A binder for this site has to satisfy two kinds of chemistry at once. The surface offers greasy side chains, which favor being covered, interspersed with arginines, lysines and backbone groups, which need polar partners if they lose their water. It belongs to a DUF4919 domain-containing protein from Spirosoma. Every structure and every effect on binding described here was predicted by computation, not measured.

Target sequence: MRFILLTLSLLPIYAFGQSNKQLKQELDSMYVLDQRNREWLAKLGNNQPLTDSLSTVYKTDRSKLAGALWAEQVKIDSSNLSRAEGILKEHGYPGKKLVGTPTNETVFYVIQHSNKIPTYLPLIRKAAEGEELPFSLYAMMLDRSLMYEGKPQLYGTQVSCRQLVSTKQSRCFVWPITDAKRVNERRKQAGFDLSVEENANRLNAAYEPKLTMDSVRKTYVMDKK

Starting binder: MDFEFDLDLLIIAVFGNDEEAFQRLIEEYYEENGEPEDEEEEEEAMRYINKLSDEVFSFIEPF

Computed backbone of the complex, before any changes:
Amino acid sequence: MRFILLTLSLLPIYAFGQSNKQLKQELDSMYVLDQRNREWLAKLGNNQPLTDSLSTVYKTDRSKLAGALWAEQVKIDSSNLSRAEGILKEHGYPGKKLVGTPTNETVFYVIQHSNKIPTYLPLIRKAAEGEELPFSLYAMMLDRSLMYEGKPQLYGTQVSCRQLVSTKQSRCFVWPITDAKRVNERRKQAGFDLSVEENANRLNAAYEPKLTMDSVRKTYVMDKK
Amino acid sequence: MDFEFDLDLLIIAVFGNDEEAFQRLIEEYYEENGEPEDEEEEEEAMRYINKLSDEVFSFIEPF
């Protein structure tokens, strides 16, 4: 009798561990689907063998390949978002304790590539504060949310491409940063490996530390609200 | 989703920060939609391309 009660108390822990393996496998598959076409799109201009191979696979000429990859990725993103929302309802954020690293990052990327950032940003923040997700990923989502609201970002992760009012030339630049003098301290504390300057160089983006929301609206052609 | 532009050119422009590629996108807009008649129509073309460029960056993570 007493040993049976002890064994029954262990069964939920055992079954929980098995369901986490299946969840981990699903999340890892979702991540591959989230990233593959994006990584290919980033390489098409500089990788002739890849471009030729993918053109054959997609049965398209080279001029149509990027559109085919993008359209496929839009469908994948929609399907991934639906599944991620189901996972969030059932488990909460599937963090480090539940699925391990780097699998704990999948749902973040799915949300980051969606129109649901405002909906899930509080959940992502909570996961990051609880160390269930790298804080740098939350910082990227926060910055994207701030940029979409027309506000300065905190960590310098977001870039925009716009035309200069003065010359009509297009320029990609790091979106304005709150207190840019201290941004690299914030980035280091958040766990970013690159300074804002190094990340701007990686993205071929101009970095103007003195750029403010007021000056950006005067310098560049802005969206209508 | 309604890309009337050469998407390859847009990706090259954004990833390369390539002024000549952006200028060609503006020219393609005018070829498709007609030359602008005033400054307002010119800015409309620029805002359209800027919106597409932001979509490319949000599609591709800064990392």
């Amino acid at each position: 009798m007493r040993f049976i009660l002890l064994t029954l108390s262990l069964l939920p822990i055992y079954a929980f561990g098995q369901s986490n393996k299946q969840l981990k496998q699903e999340l890892d598959s979702m991540y591959v689907l989230d990233q593959r076409n994006r990584e290919w799109l980033a390489k098409l201009g500089n990788n002739q063998p890849l471009t030729d191979s993918l053109s054959t696979v997609y049965k398209t000429d080279r001029s149509k390949l990027a559109g085919a990859l993008w359209a496929e990725q839009v469908k994948i993103d929609s399907s991934n978002l639906s599944r991620a929302e189901g996972i969030l309802k059932e488990h909460g954020y599937p963090g480090k304790k539940l699925v391990g690293t780097p699998t704990n990052e999948t749902v973040f990327y799915v949300i980051q590539h969606s129109n649901k950032i405002p909906t899930y940003l509080p959940l992502i923040r909570k996961a990051a504060e609880g160390e269930e997700l790298p804080f740098s990923l939350y910082a990227m989502m926060l910055d994207r949310s701030l940029m979409y609201e027309g506000k300065p970002q905190l960590y310098g992760t977001q870039v925009s491409c716009r035309q200069l009012v003065s010359t009509k030339q297009s320029r990609c630049f790091v979106w304005p940063i709150t207190d840019a003098k201290r941004v690299n301290e914030r980035r280091k504390q958040a766990g970013f490996d690159l300074s804002v300057e190094e990340n701007a160089n990686r993205l071929n983006a101009a970095y103007e530390p003195k750029l403010t929301m007021d000056s950006v609206r005067k310098t560049y052609v802005m969206d209508k609200k | 989703m309604d890309f009337e532009f050469d998407l390859d050119l847009l990706i090259i422009a954004v990833f390369g920060n390539d002024e000549e590629a952006f200028q060609r996108l503006i020219e393609e807009y005018y070829e498709e939609n007609g030359e602008p008649e005033d400054e307002e129509e010119e800015e409309e073309a620029m805002r359209y391309i800027n919106k597409l460029s932001d979509e490319v960056f949000s599609f591709i993570e800064p990392f």

The binder was a 63-residue minibinder with three helices. In the starting model, its first helix lay against the target's A66, W70 and C161, and its second met the target strand carrying Q169, S170 and C172. Its third ran across the site, from the target's K168 and V221 to R38 and W70. This design served as the current lead until a mutant surpassed it.

In this binder, I26P+I49T was predicted to reduce binding sharply. Binder I26 had only grazed target Q163, and I49 had no stable partner, yet the mutant could not be placed reliably on the target. Proline lacks the amide hydrogen that a helix needs, and threonine is less hydrophobic than isoleucine, so damage to the binder's own fold is a plausible cause.

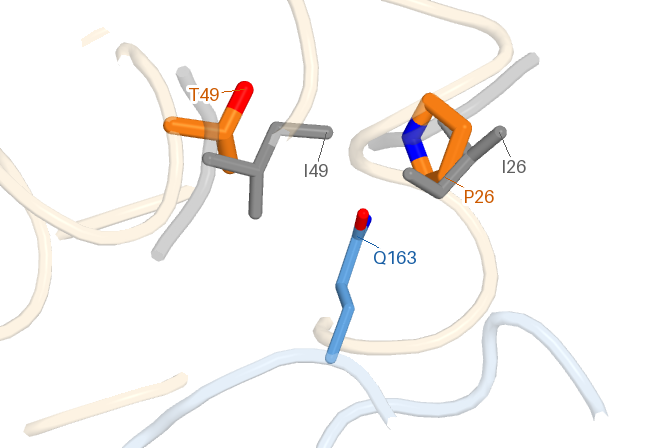
I26P+I49T is shown near target Q163, with old side chains in gray, new ones in orange and target residues in blue. Here and below, any dashes link polar atoms that lie close in one sampled model; the text goes by what most predictions agree on, which may be fewer bonds.

Introducing V14E+I60M gave a steep decline in predicted binding. Binder V14 had rested on target C161, while I60 made no consistent contact. Again no trustworthy pose emerged. A carboxylate is costly to bury against a largely nonpolar cysteine, which makes V14E a suspect, although the two substitutions were not separated.

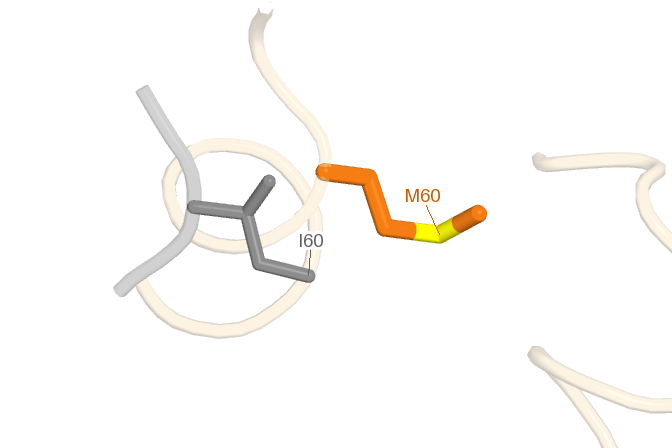
I60M is shown with no target residue close enough to draw.

Due to L7I, the modelled interaction was greatly reinforced, and this mutant became the current lead. Binder L7 had lain against target A66 and W70, but I7 had no steady partner. The pose moved: binder D8 reached target S63 and K64 and hydrogen-bonded to the G67 backbone, while binder F3, V14 and F15 lost contacts. Isoleucine branches closer to the backbone than leucine and may have reseated the helix, but the contacts do not explain so large a gain.

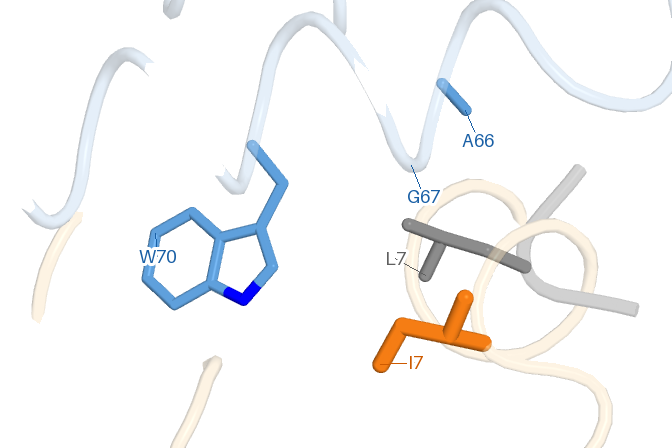
L7I is shown with target A66, G67 and W70.

When F57R+S58A was tested, it came out ahead of the current lead in predicted binding and replaced it. Binder F57 had been touching target M147, whereas R57 lay on V159, a reminder that arginine has a nonpolar stem. Binder S58 had made a backbone hydrogen bond to target R144, which A58 merely brushed. The pose moved again, giving up the D8 contacts but returning binder I7 to target A66 and restoring hydrogen bonds from binder F15 and N17 to target N204 and C172. That reseating may explain the gain, which belonged to the pair.

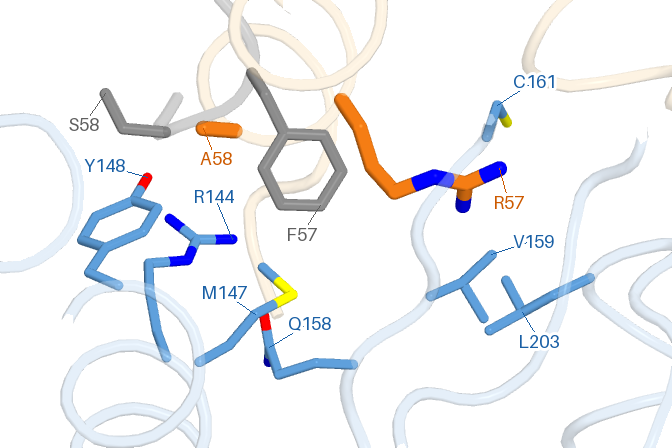
F57R+S58A is shown with target residues including R144, M147, Y148 and V159.

With V56T+F59R, the binder's predicted hold on the target loosened greatly. Binder T56 lost the contact that valine had made with target W70. Binder F59 had nestled among target W70, Q73 and V74, and R59 kept only W70 of these. It gained a salt bridge to target D77 and a hydrogen bond to the H113 backbone, but placed its charge near target R38. The new polar bonds apparently could not repay the repulsion and lost hydrophobic contact.

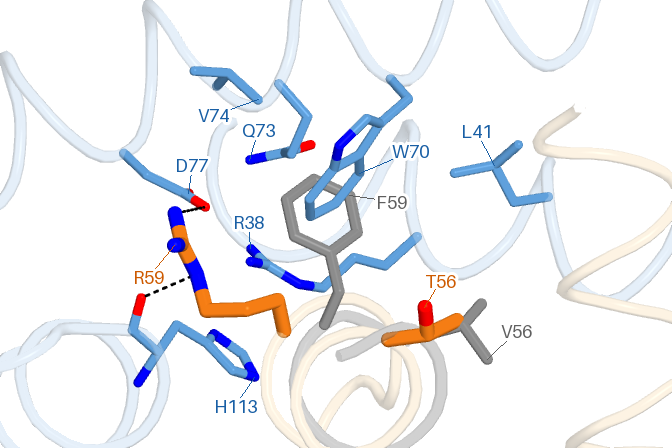
V56T+F59R is shown with target residues including R38, W70, Q73, V74 and D77.

V56A on its own was predicted to reduce binding. Binder A56 still touched target W70, and I7 picked up target G67. Alanine has two fewer carbons than valine, so it probably covered the indole less well, even though the contact survived.

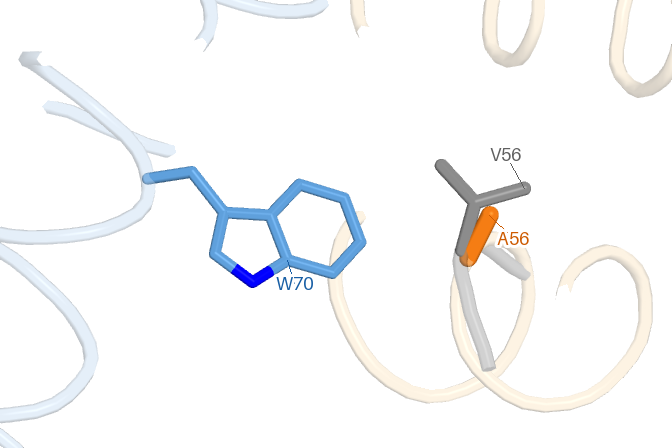
V56A is shown with target W70.

Introducing F22Q+E42I brought a large decline in computed binding. The ring of binder F22 had spanned target C161, S170 and C172, while Q22 reached only S170. Binder I42 could not keep the salt bridge from E42 to target K168. Hydrogen bonds from binder F15 and N17 also disappeared, suggesting that the disturbance spread beyond the two substituted positions.

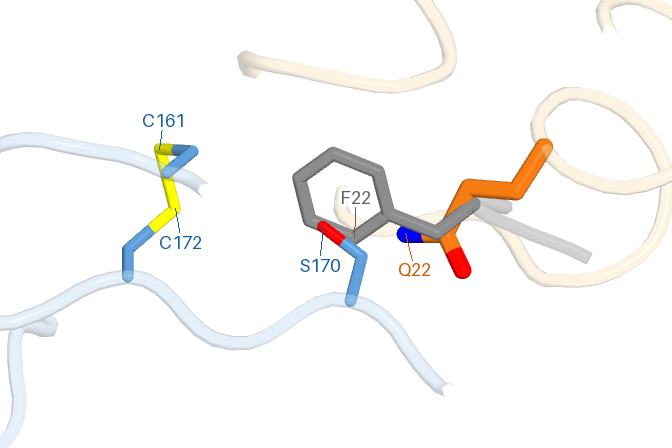
F22Q is shown with target C161, S170 and C172.

Due to G16L+F22W, the predicted interaction was badly undermined. Binder L16, like the glycine, only skimmed target N204. Binder W22 kept target C161 and S170 but lost C172, and binder N17 lost its hydrogen bond to the C172 backbone. The larger ring may have fitted poorly, or the loop may have needed glycine's ability to adopt unusual backbone angles.

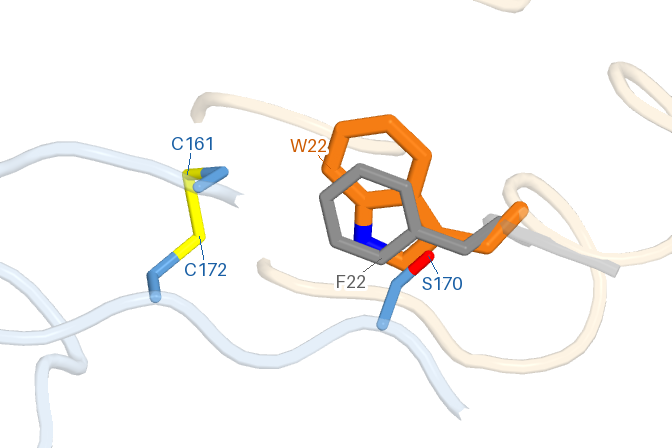
F22W is shown with target C161, S170 and C172.

V14E+R47W came out far behind the current lead in the predictions, with no dependable placement on the target. Binder V14 had sat lightly by target C161 and C172. Binder R47 had hydrogen-bonded to the target's M222 backbone and lain along D223 and K224. Tryptophan would remove the like-charge pairing with K224 but add rigid bulk. Both mutants containing V14E had now lost their pose, which strengthened the suspicion without proving it.

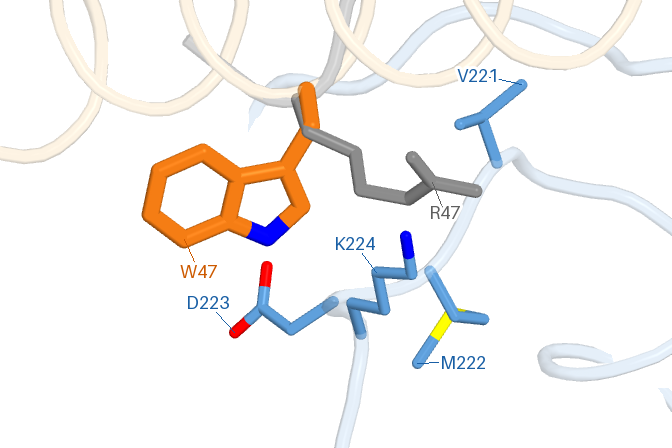
R47W is shown with target V221, M222, D223 and K224, the mutant laid onto the earlier design's pose.

With F22S, the modelled hold loosened severely. Binder S22 left both target cysteines and scarcely reached S170, and binder I11 lost target L41. New backbone hydrogen bonds from binder P62 and F63 did not compensate. This single substitution showed that position 22 mattered in its own right. Taken with the glutamine and tryptophan mutants, it suggested that phenylalanine had the size and shape to cover both cysteines.

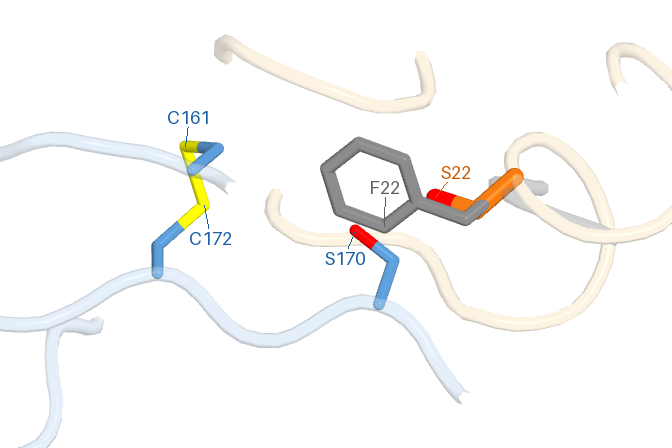
F22S is shown with target C161, S170 and C172.

In this binder, M46F+V56L reduced predicted binding. Binder F46 kept methionine's partners, target Q163, K168 and V221, and L56 stayed on target W70. However, binder N50 lost its hydrogen bond to the target's V221 backbone, and binder F59 lost target V74. The extra bulk may have nudged these neighbors out of place.

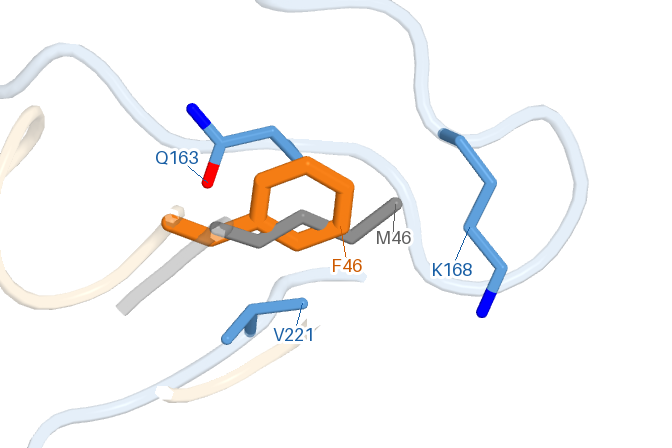
M46F is shown with target Q163, K168 and V221.

Introducing I7L+E19H produced no real shift in predicted binding, so the current lead was kept. Binder L7 touched target A66 and W70 just as I7 did by this stage. Binder H19 stayed on target Q169 and added a hydrogen bond to the S170 backbone. The earlier benefit of isoleucine may therefore have depended on the surrounding sequence and pose, unless histidine masked a loss here.

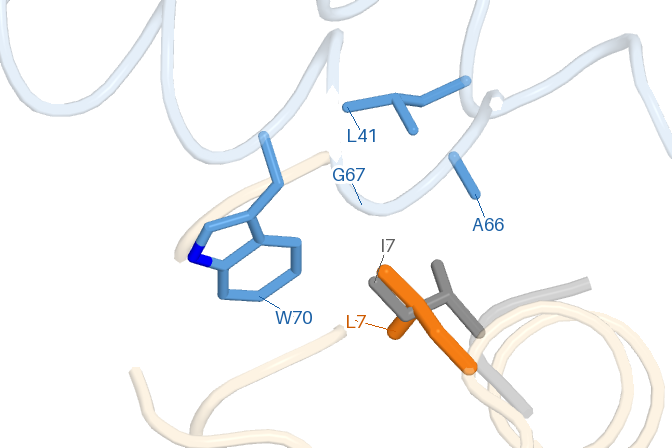
I7L is shown with target L41, A66, G67 and W70.

Due to V14L+E55R, the computed interaction was strongly undermined. Binder L14 pressed more closely on target C161 than valine had, while R55, like E55, stayed at the fringe of target W70. These contacts do not account for the loss. Crowding at position 14 and the charge reversal at 55 both remained possible causes.

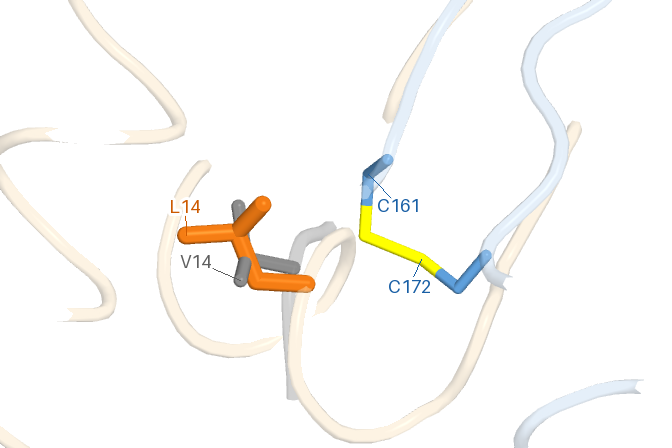
V14L is shown with target C161 and C172.

When F63M was tested, its predicted binding came out about level with the current lead, and it was not adopted. Binder F63 had rested on target M140, whereas M63 lay against target R38, E39 and A42. Binder E61 and P62 gained backbone hydrogen bonds to target R144 and H113. The end of the chain seemed able to trade one resting place for another.

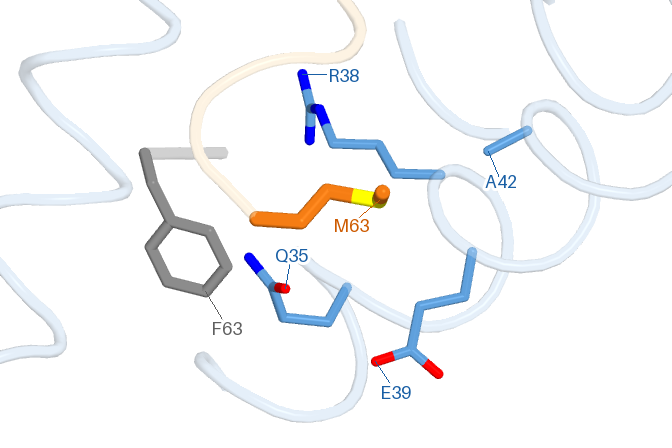
F63M is shown with target Q35, R38, E39 and A42, the old binder laid onto the new pose.

With I26Y+M46A, the predicted hold tightened, and this mutant became the current lead. Binder Y26 made only glancing contact with target Q163 and S170. Binder A46 gave up target K168 but kept Q163 and V221, and binder N50 moved its hydrogen bond from the side chain of target Q163 to its backbone. A small residue at 46 may have let the helix settle more comfortably, although tyrosine could equally have contributed.

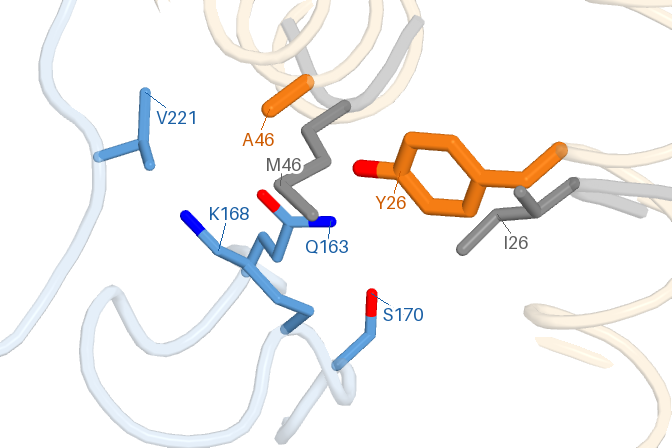
I26Y+M46A is shown with target Q163, K168, S170 and V221.

In this binder, E19Q did not appreciably alter predicted binding and was not retained. Binder E19 had hydrogen-bonded to target Q169, and Q19 bonded to the S170 backbone instead. As the histidine mutant had hinted, this position seemed to accept different polar partners without needing a negative charge.

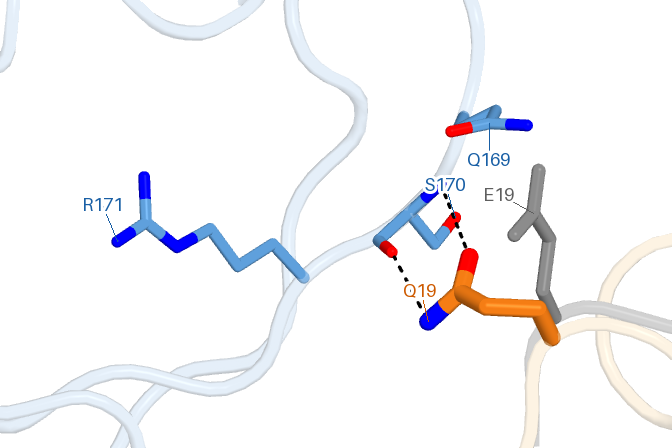
E19Q is shown with target Q169, S170 and R171.

Introducing E4A left predicted binding essentially where it was, and the current lead stood. Neither side chain at binder position 4 made lasting contact with the target, which fits the lack of effect. A new contact between binder P62 and target Y109 brought no evident benefit.

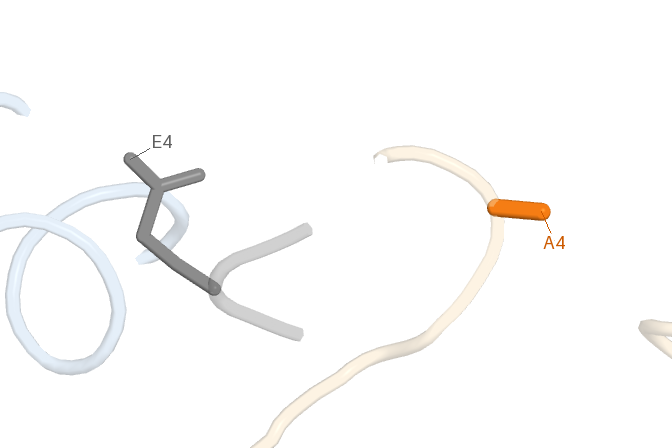
E4A is shown with the old binder laid onto the new pose and no target residue close enough to draw.

Due to N17H+A46T, the modelled interaction was heavily undermined. Binder N17 had hydrogen-bonded to the backbones of target C172 and N204, but H17 only leaned on R171 and C172. Binder F22 also lost both target cysteines. Binder T46 added a hydrogen bond to target Q163, yet this did not rescue the pair. The compact amide of asparagine probably helped position this region in a way that histidine's ring could not.

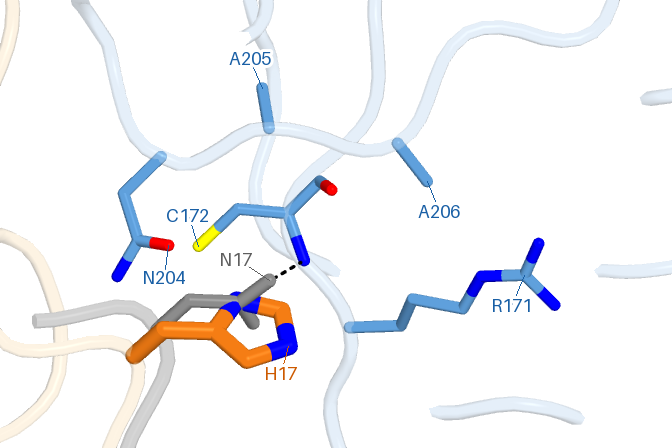
N17H is shown with target residues including R171, C172 and N204.

The best design overall carried L7I+I26Y+M46A+F57R+S58A. It was predicted to bind far better than the starting binder, with a confidently modelled interface.

Final binder: MDFEFDIDLLIIAVFGNDEEAFQRLYEEYYEENGEPEDEEEEEEAARYINKLSDEVRAFIEPF

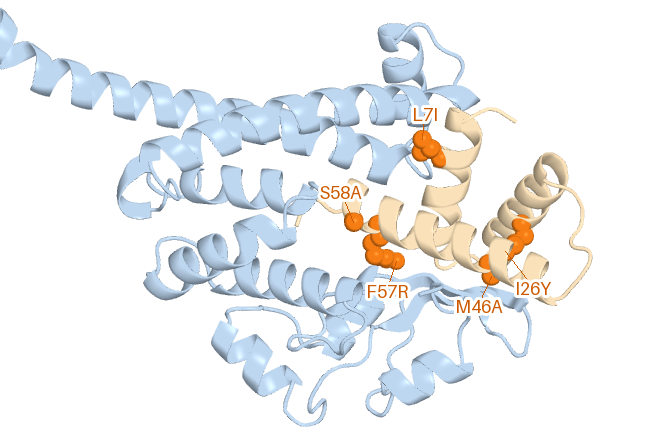
The final complex is shown with the target in pale blue, the binder in pale orange and the side chains that differ from the start as orange spheres.

For this target, the predictions favored well-fitted hydrophobic cover in two places. At target C161 and C172, the clearest preference was phenylalanine at binder position 22, with valine at 14 beside it. Around target W70, they favored valine at binder 56 and phenylalanine at 59, with an aliphatic residue such as isoleucine at 7. The evidence at 14 and 59 came only from paired substitutions.

Between these contacts, the best model relied on polar groups. Binder N17 bonded to the backbones of target C172 and N204, and binder N50 to those of Q163 and V221. Binder E42 and D54 formed salt bridges to target K168 and R162, although N50 and D54 were never varied. The predictions also favored binder R57 together with A58, and Y26 together with A46, while positions 4, 19 and 63 tolerated the changes tried.

They argued against shrinking binder 22 or 56 and, less directly, against proline within the second helix, a carboxylate at 14, a positive charge at 59 near target R38, and replacing N17. Extra bulk or an added polar bond was no guarantee of better predicted binding, particularly when neighboring contacts were lost in exchange.